Nanobody design against DndE

The target was the DNA sulfur modification protein DndE, from Clostridia, possibly a single domain of it.

Target sequence: MEKSLELINTATNRFGLALTQTQMLALNERRVKALANTGRIEFGEGILQQLVIKFCASPYLDSHNYESTLAELQDIFYHFKSECHDSITDDGLLCAMATLFDGKAGGSTRYIADIDPREMKKLVREYE

Starting nanobody, numbered sequentially along the chain: EVQLVESGGGLVQAGGSLRLSCVASGITFRYSSSAWYRQPPGNERDWVATIAGDKTKYADSVKGRFTVSRDNAKNTLYLQMNSLEPEDTATYYCWDLSRGIWGQGTLVTVSS

The predicted pose of the binder on its target:
Amino acid sequence: MEKSLELINTATNRFGLALTQTQMLALNERRVKALANTGRIEFGEGILQQLVIKFCASPYLDSHNYESTLAELQDIFYHFKSECHDSITDDGLLCAMATLFDGKAGGSTRYIADIDPREMKKLVREYE
Amino acid sequence: EVQLVESGGGLVQAGGSLRLSCVASGITFRYSSSAWYRQPPGNERDWVATIAGDKTKYADSVKGRFTVSRDNAKNTLYLQMNSLEPEDTATYYCWDLSRGIWGQGTLVTVSS
Repeated sequence: MEKSLELINTATNRFGLALTQTQMLALNERRVKALANTGRIEFGEGILQQLVIKFCASPYLDSHNYESTLAELQDIFYHFKSECHDSITDDGLLCAMATLFDGKAGGSTRYIADIDPREMKKLVREYE
Repeated sequence: EVQLVESGGGLVQAGGSLRLSCVASGITFRYSSSAWYRQPPGNERDWVATIAGDKTKYADSVKGRFTVSRDNAKNTLYLQMNSLEPEDTATYYCWDLSRGIWGQGTLVTVSS
């Protein structure tokens, strides 16, 4: 936990973003809840590091909305993995989500969350 | 075939200004997230600025001196660099999120 936090914050500090240990624990608790019905086996912080890397440069992400936006994006990731199963890759979904976030969604996690899983699968295929 | 081609680099004296351009083909900047990175000699690439939609974000080291913009009609990304310092010497790269691609880079040398 503490070493993983240090690695993540070292990667994000130049973008003006950092998580506290309390925030990291909260994200992990939320992840465990979201994971429960997916059948996935994950270790450590799961997808969080990859998620952070894909989003930290975004102009829609700042120190005020960082933790809450990560929490929502994490939930959205597992929502689509649950709906689309193995038909989409983790990296493909992360790329699609990041492109939408900076593009048509304009920083709106709700826009991304509301996308029909069949349409998301089609979008992910464009990045695979 | 997707390409990003940077231009506008060169030698400039400290305190001077320079405008970099990145022309895209095979992708459309309008709905993409685009960024400038730079690689100082002997160092790793470092993030400079991102533009997505109408929003921009800058590294602390360039904030107030550099401006990222784009012209969607010309499918071109720009970096206006003012008040240049020798520490800004680097190869500057254009990057696009939607395709995960880099340009070839353009060298900026700032002399004291």

All structures here, and the effect of every swap, were predicted by computer rather than measured.

The first candidate combined D54S, K55A and L97F and was predicted to bind far worse than the starting design. In CDR2, K55 had rested against the target's P59 and Y60, while D54 had no lasting contact. In CDR3, L97 had lain against the target's A98. The candidate could not be placed reliably on the target, so the loss could not be traced to one swap, and the start remained the working design.

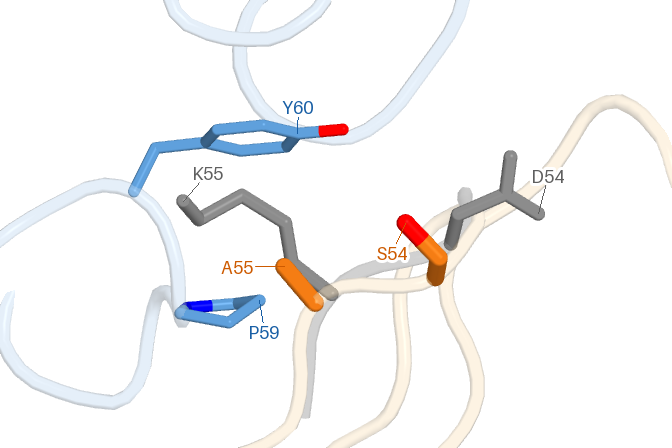
K55A and D54S near P59 and Y60, with old side chains in gray, new ones in orange and target residues in blue. Each close-up shows one of several predicted models, with close polar atoms joined by dashes; the text counts only contacts that most of the models share.

With K55G in CDR2 and S98A in CDR3, computed binding went down. Glycine, which has no side chain, only grazed the target's P59 and Y60, and framework residue W47 lost its contact with the target's R14. Position 98 stayed at the fringe of the interface. Lost packing at 55 was a plausible cause, though not an isolated one, and neither swap was kept.

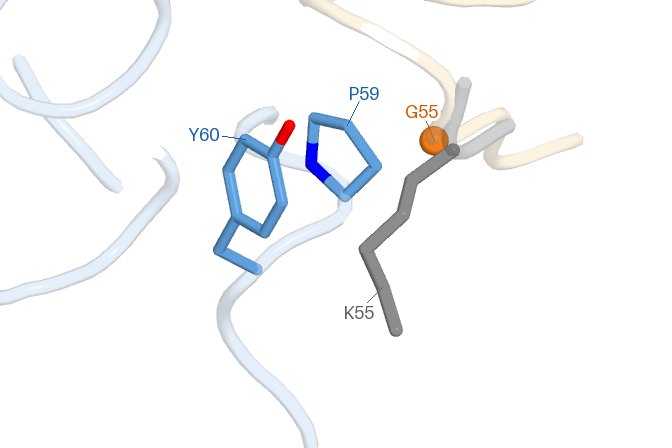
K55G beside the target's P59 and Y60.

The combination of T50I, L97V and S98G was strongly disfavored by the calculation. T50 in CDR2 had hydrogen-bonded to the backbone of the target's A57. Isoleucine still packed against A57 and P59 but had no hydroxyl to make that bond. The shorter V97 no longer packed against the target's A98, G98 remained peripheral, and the binder's K57 lost its bond to the backbone of the target's C56. These losses may have added up, and the candidate was dropped.

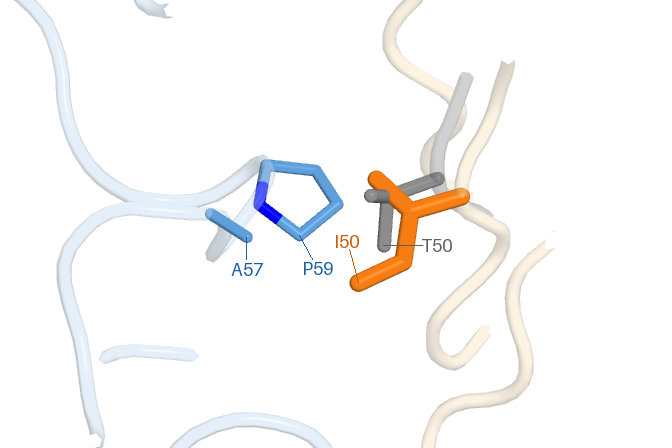
T50I with the target's A57 and P59.

G53N, a single swap in CDR2, was predicted to bind better. Glycine had only brushed the target's Y60 and D102, whereas asparagine hydrogen-bonded to Y60 and to the backbone of D102 and G103. Its small amide can both donate and accept hydrogen bonds, which probably suited the exposed polar groups here. This became the working design.

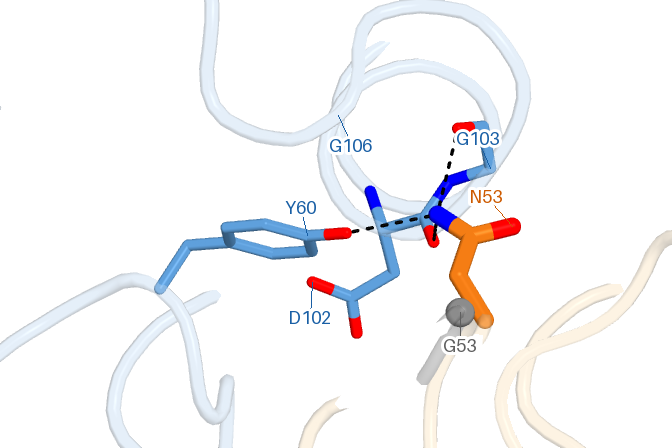
G53N among the target's Y60, D102, G103 and G106.

S98T left computed binding about the same. Serine had been in marginal contact with the target's C95, T99 and Y127, and threonine, larger by a methyl group, settled against Y127. That contact apparently added little, and serine was retained.

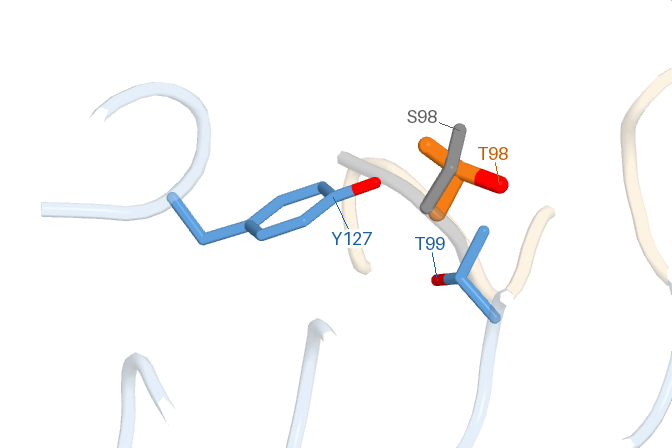
S98T next to the target's T99 and Y127.

A candidate carrying S33R, N53R and T56P was expected to be a much weaker binder and was discarded. S33 in CDR1 had sat against the target's D102 and hydrogen-bonded to it, N53 had bonded to Y60 and the nearby target backbone, and T56 had just reached P59. No dependable pose emerged. Arginine can pair with aspartate, but it may have been too long for sites that small polar residues had filled, and proline may also have strained CDR2.

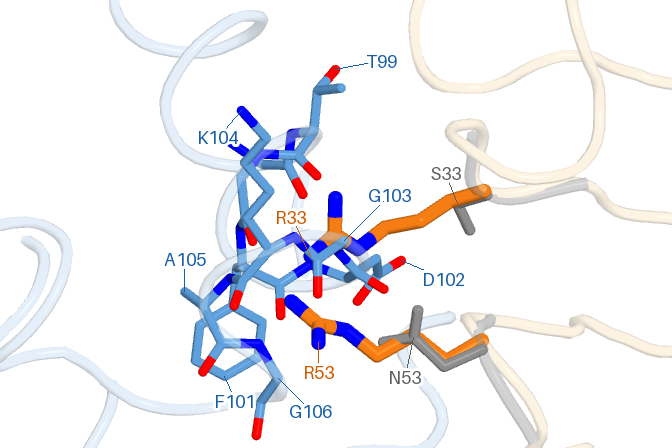
S33R and N53R laid onto the earlier design's pose, with the target's stretch from A98 to G106.

Computed binding went up when Y31I and S32G were made together in CDR1. Y31 had only skimmed the target's T99, while isoleucine made a hydrophobic contact with Y127. S32 had no consistent partner, and glycine came lightly against the target's T99, D102 and G103. The binder's A52 also gained contact with the target's Y60. The loop may have fitted more closely, though neither swap was tested alone. Both entered the working design.

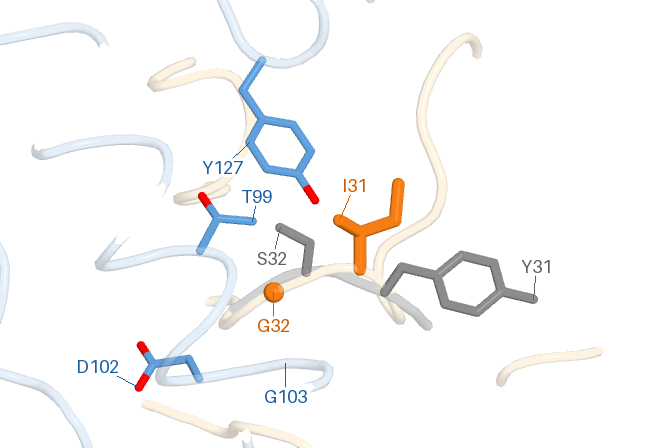
Y31I and S32G with the target's T99, D102, G103 and Y127.

T50M, K55A and L97W together were predicted to bind far worse. T50 had bonded to the backbone of the target's A57, K55 had lain along P59 and Y60, and L97 had packed against A98 and D102. The prediction gave no trustworthy placement for this candidate. Methionine, like isoleucine before it, lacked the hydroxyl at 50, and tryptophan may have crowded position 97, but the causes could not be separated. The working design was unchanged.

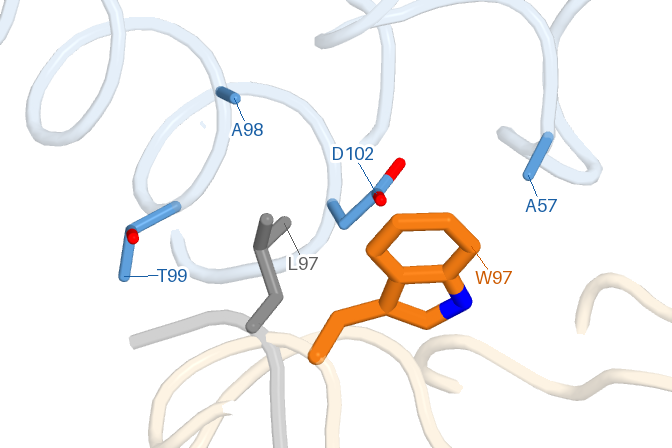
L97W near the target's A57, A98, T99 and D102.

The calculation strongly disfavored the CDR2 pair A52G and N53T. A52 had nestled against the target's P59, Y60 and D102, and glycine kept only faint contact with P59 and D102. T53 still bonded to the backbone of D102 and G103 but not to Y60, which bonded to the binder's D54 instead. The binder's K57 lost its bond to the backbone of the target's S58. The new bonds apparently did not make up for what was lost, and both swaps were set aside.

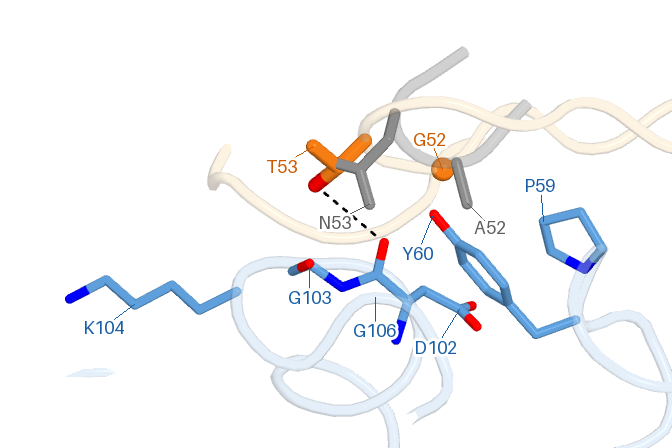
N53T and A52G with the target's P59, Y60, D102, G103, K104 and G106.

A52K alone sent computed binding sharply down and was not adopted. No reliable pose was found. Alanine's methyl group had fitted between the target's P59, Y60 and D102, and that space was probably too tight for a long, charged lysine, even with an aspartate close by.

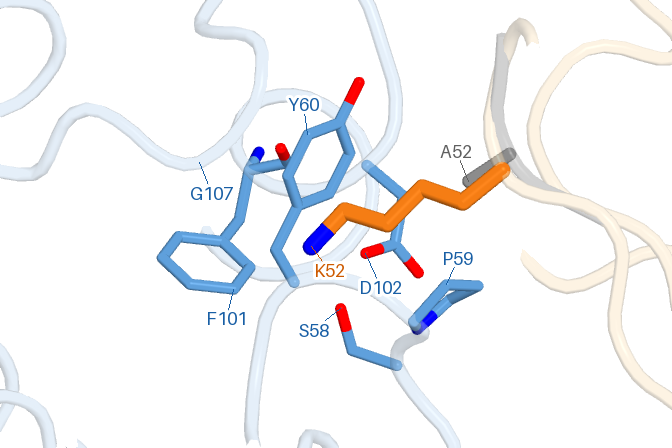
A52K laid onto the earlier design's pose, with target residues including P59, Y60 and D102.

Pairing A52I with K57S also gave a candidate expected to be a far weaker binder. The binder's K57, in CDR2, had packed against the target's F15 and P59 and hydrogen-bonded to the backbone of F15, C56, S58 and L61. Serine was presumably too short to reach those groups, while isoleucine added bulk at 52. Either could have accounted for the lack of a credible pose, and neither was carried forward.

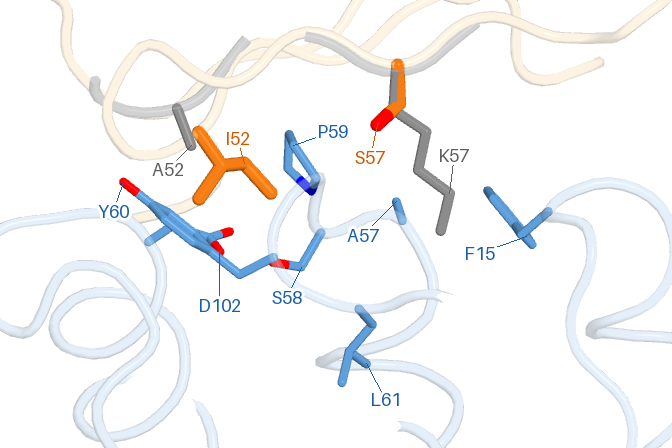
K57S and A52I laid onto the earlier design's pose, with target residues including F15, S58, P59, Y60, L61 and D102.

S34N in CDR1 made no appreciable difference to predicted binding. Neither serine nor asparagine held a contact with the target. The binder's K57 lost its bond to the backbone of the target's F15, with no evident cost. S34 stayed.

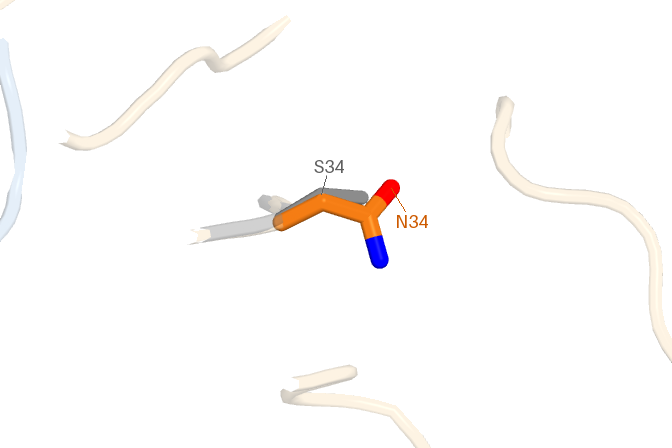
S34N, with no target residue close enough to be drawn.

The candidate with F29L, K55A and L97Q was favored by the calculation. Where leucine had only packed against the target's A98 and D102, Q97 hydrogen-bonded to the backbone of A98 and to D102, and lay against T99 and D102. A55 kept the contact with the target's P59 and Y60, and position 29 in CDR1 remained out of contact. The binder's I31 lost its packing against Y127, and its K57 lacked the bond to F15. Glutamine's amide, on a polar part of the target helix, was the likeliest source of the gain, though it was not tested alone. The result also suggested that K55A had not by itself sunk the earlier candidates that contained it. All three swaps joined the working design.

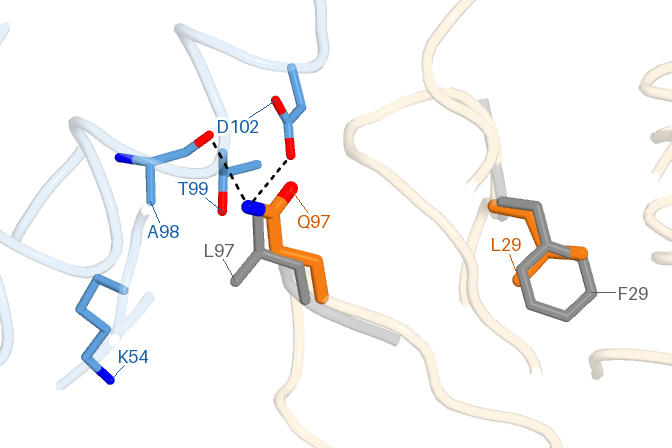
L97Q and F29L, with the target's K54, A98, T99 and D102.

A52S was predicted to bind worse. Alanine had packed against the target's P59, Y60 and D102, and its backbone had hydrogen-bonded to Y60. Serine kept the D102 contact and bonded to that residue's backbone, but gave up P59 and Y60. A nonpolar methyl group seemed to suit those rings better than a hydroxyl did, so alanine was kept.

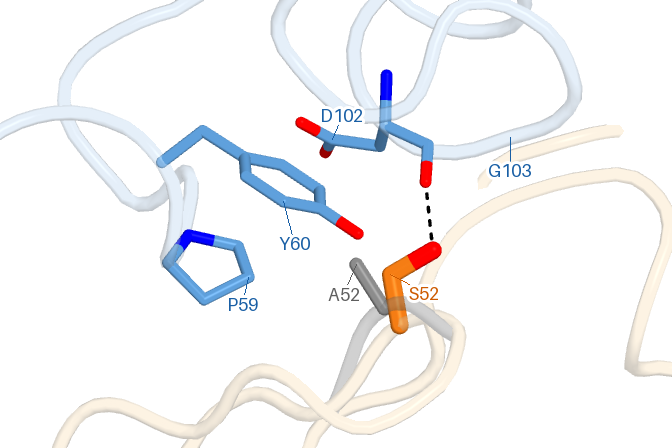
A52S with the target's P59, Y60, D102 and G103.

Computed binding fell steeply with S33V, A55V and S98R, and no convincing pose was obtained. Valine could not make the side-chain hydrogen bond from position 33 to the target's D102. The other swaps added bulk at 55, beside the target's P59 and Y60, and at 98, near T99 and Y127. Losing the bond was a reasonable suspect, but the effects were not separated. The candidate was dropped.

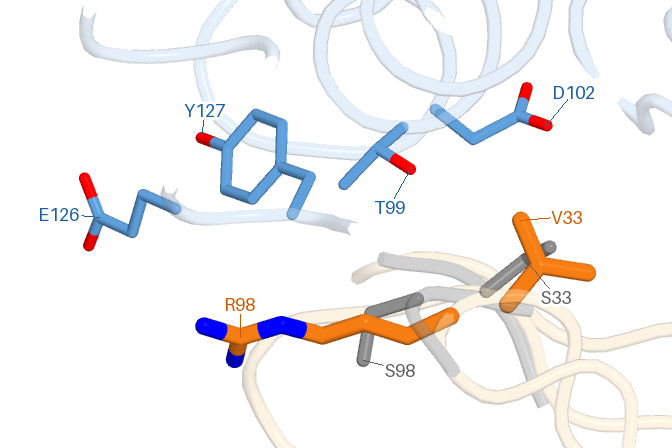
S98R and S33V with the target's T99, D102, E126 and Y127.

R30S in CDR1, together with S98A and G100D in CDR3, was expected to bind about as well as the working design. Positions 30 and 100 had no lasting target contact before or after, and 98 still only grazed the target's T99 and Y127. The binder's I31 regained its contact with Y127, to no clear benefit. This tolerance of S98A pointed to K55G as the likelier cause of the earlier loss when those two were paired. None of the swaps was kept.

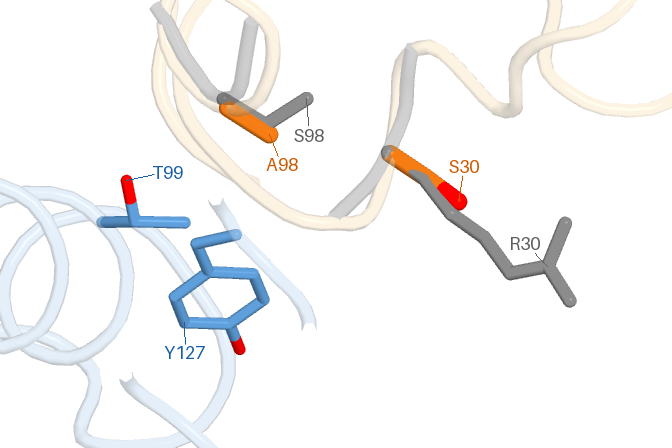
S98A and R30S, with the target's T99 and Y127.

The best design overall carried F29L, Y31I, S32G, G53N, K55A and L97Q. It was predicted to bind far better than the start, and its interface was modelled with confidence.

Final nanobody: EVQLVESGGGLVQAGGSLRLSCVASGITLRIGSSAWYRQPPGNERDWVATIANDATKYADSVKGRFTVSRDNAKNTLYLQMNSLEPEDTATYYCWDQSRGIWGQGTLVTVSS

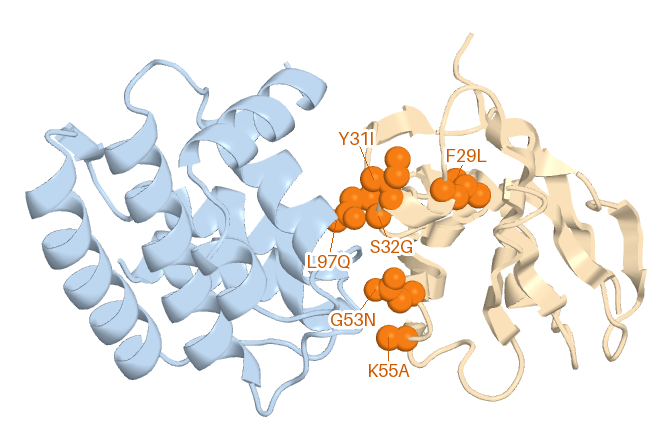
The final complex, with the target in pale blue, the binder in pale orange and side chains that differ from the start as orange spheres.

The predictions favored a binder that gripped the target's loop from A57 to L61 and the helix end around D102. On the loop, the binder's K57 reached the backbone of C56, S58 and L61, and T50 offered a hydroxyl to the backbone of A57. A methyl group suited position 52, against the target's P59 and Y60, while alanine was enough at 55 and glycine appeared too little. Around the target's D102, the favored side chains were neutral hydrogen bonders: serine at 33, asparagine at 53 and glutamine at 97. From the framework, D46 formed a salt bridge with the target's R14 and W47 packed against F15, though neither was varied.

The calculation disfavored every replacement tried for A52, whether larger, smaller or more polar. It also disfavored candidates that removed the hydroxyl at 33 or 50, shortened K57, replaced N53 or put an aromatic ring at 97, although those swaps always came with others. Isoleucine at 31 and glycine at 32 were favored as a pair. The swaps at binder positions 30, 34 and 100, and small side chains at 98, offered little predicted gain.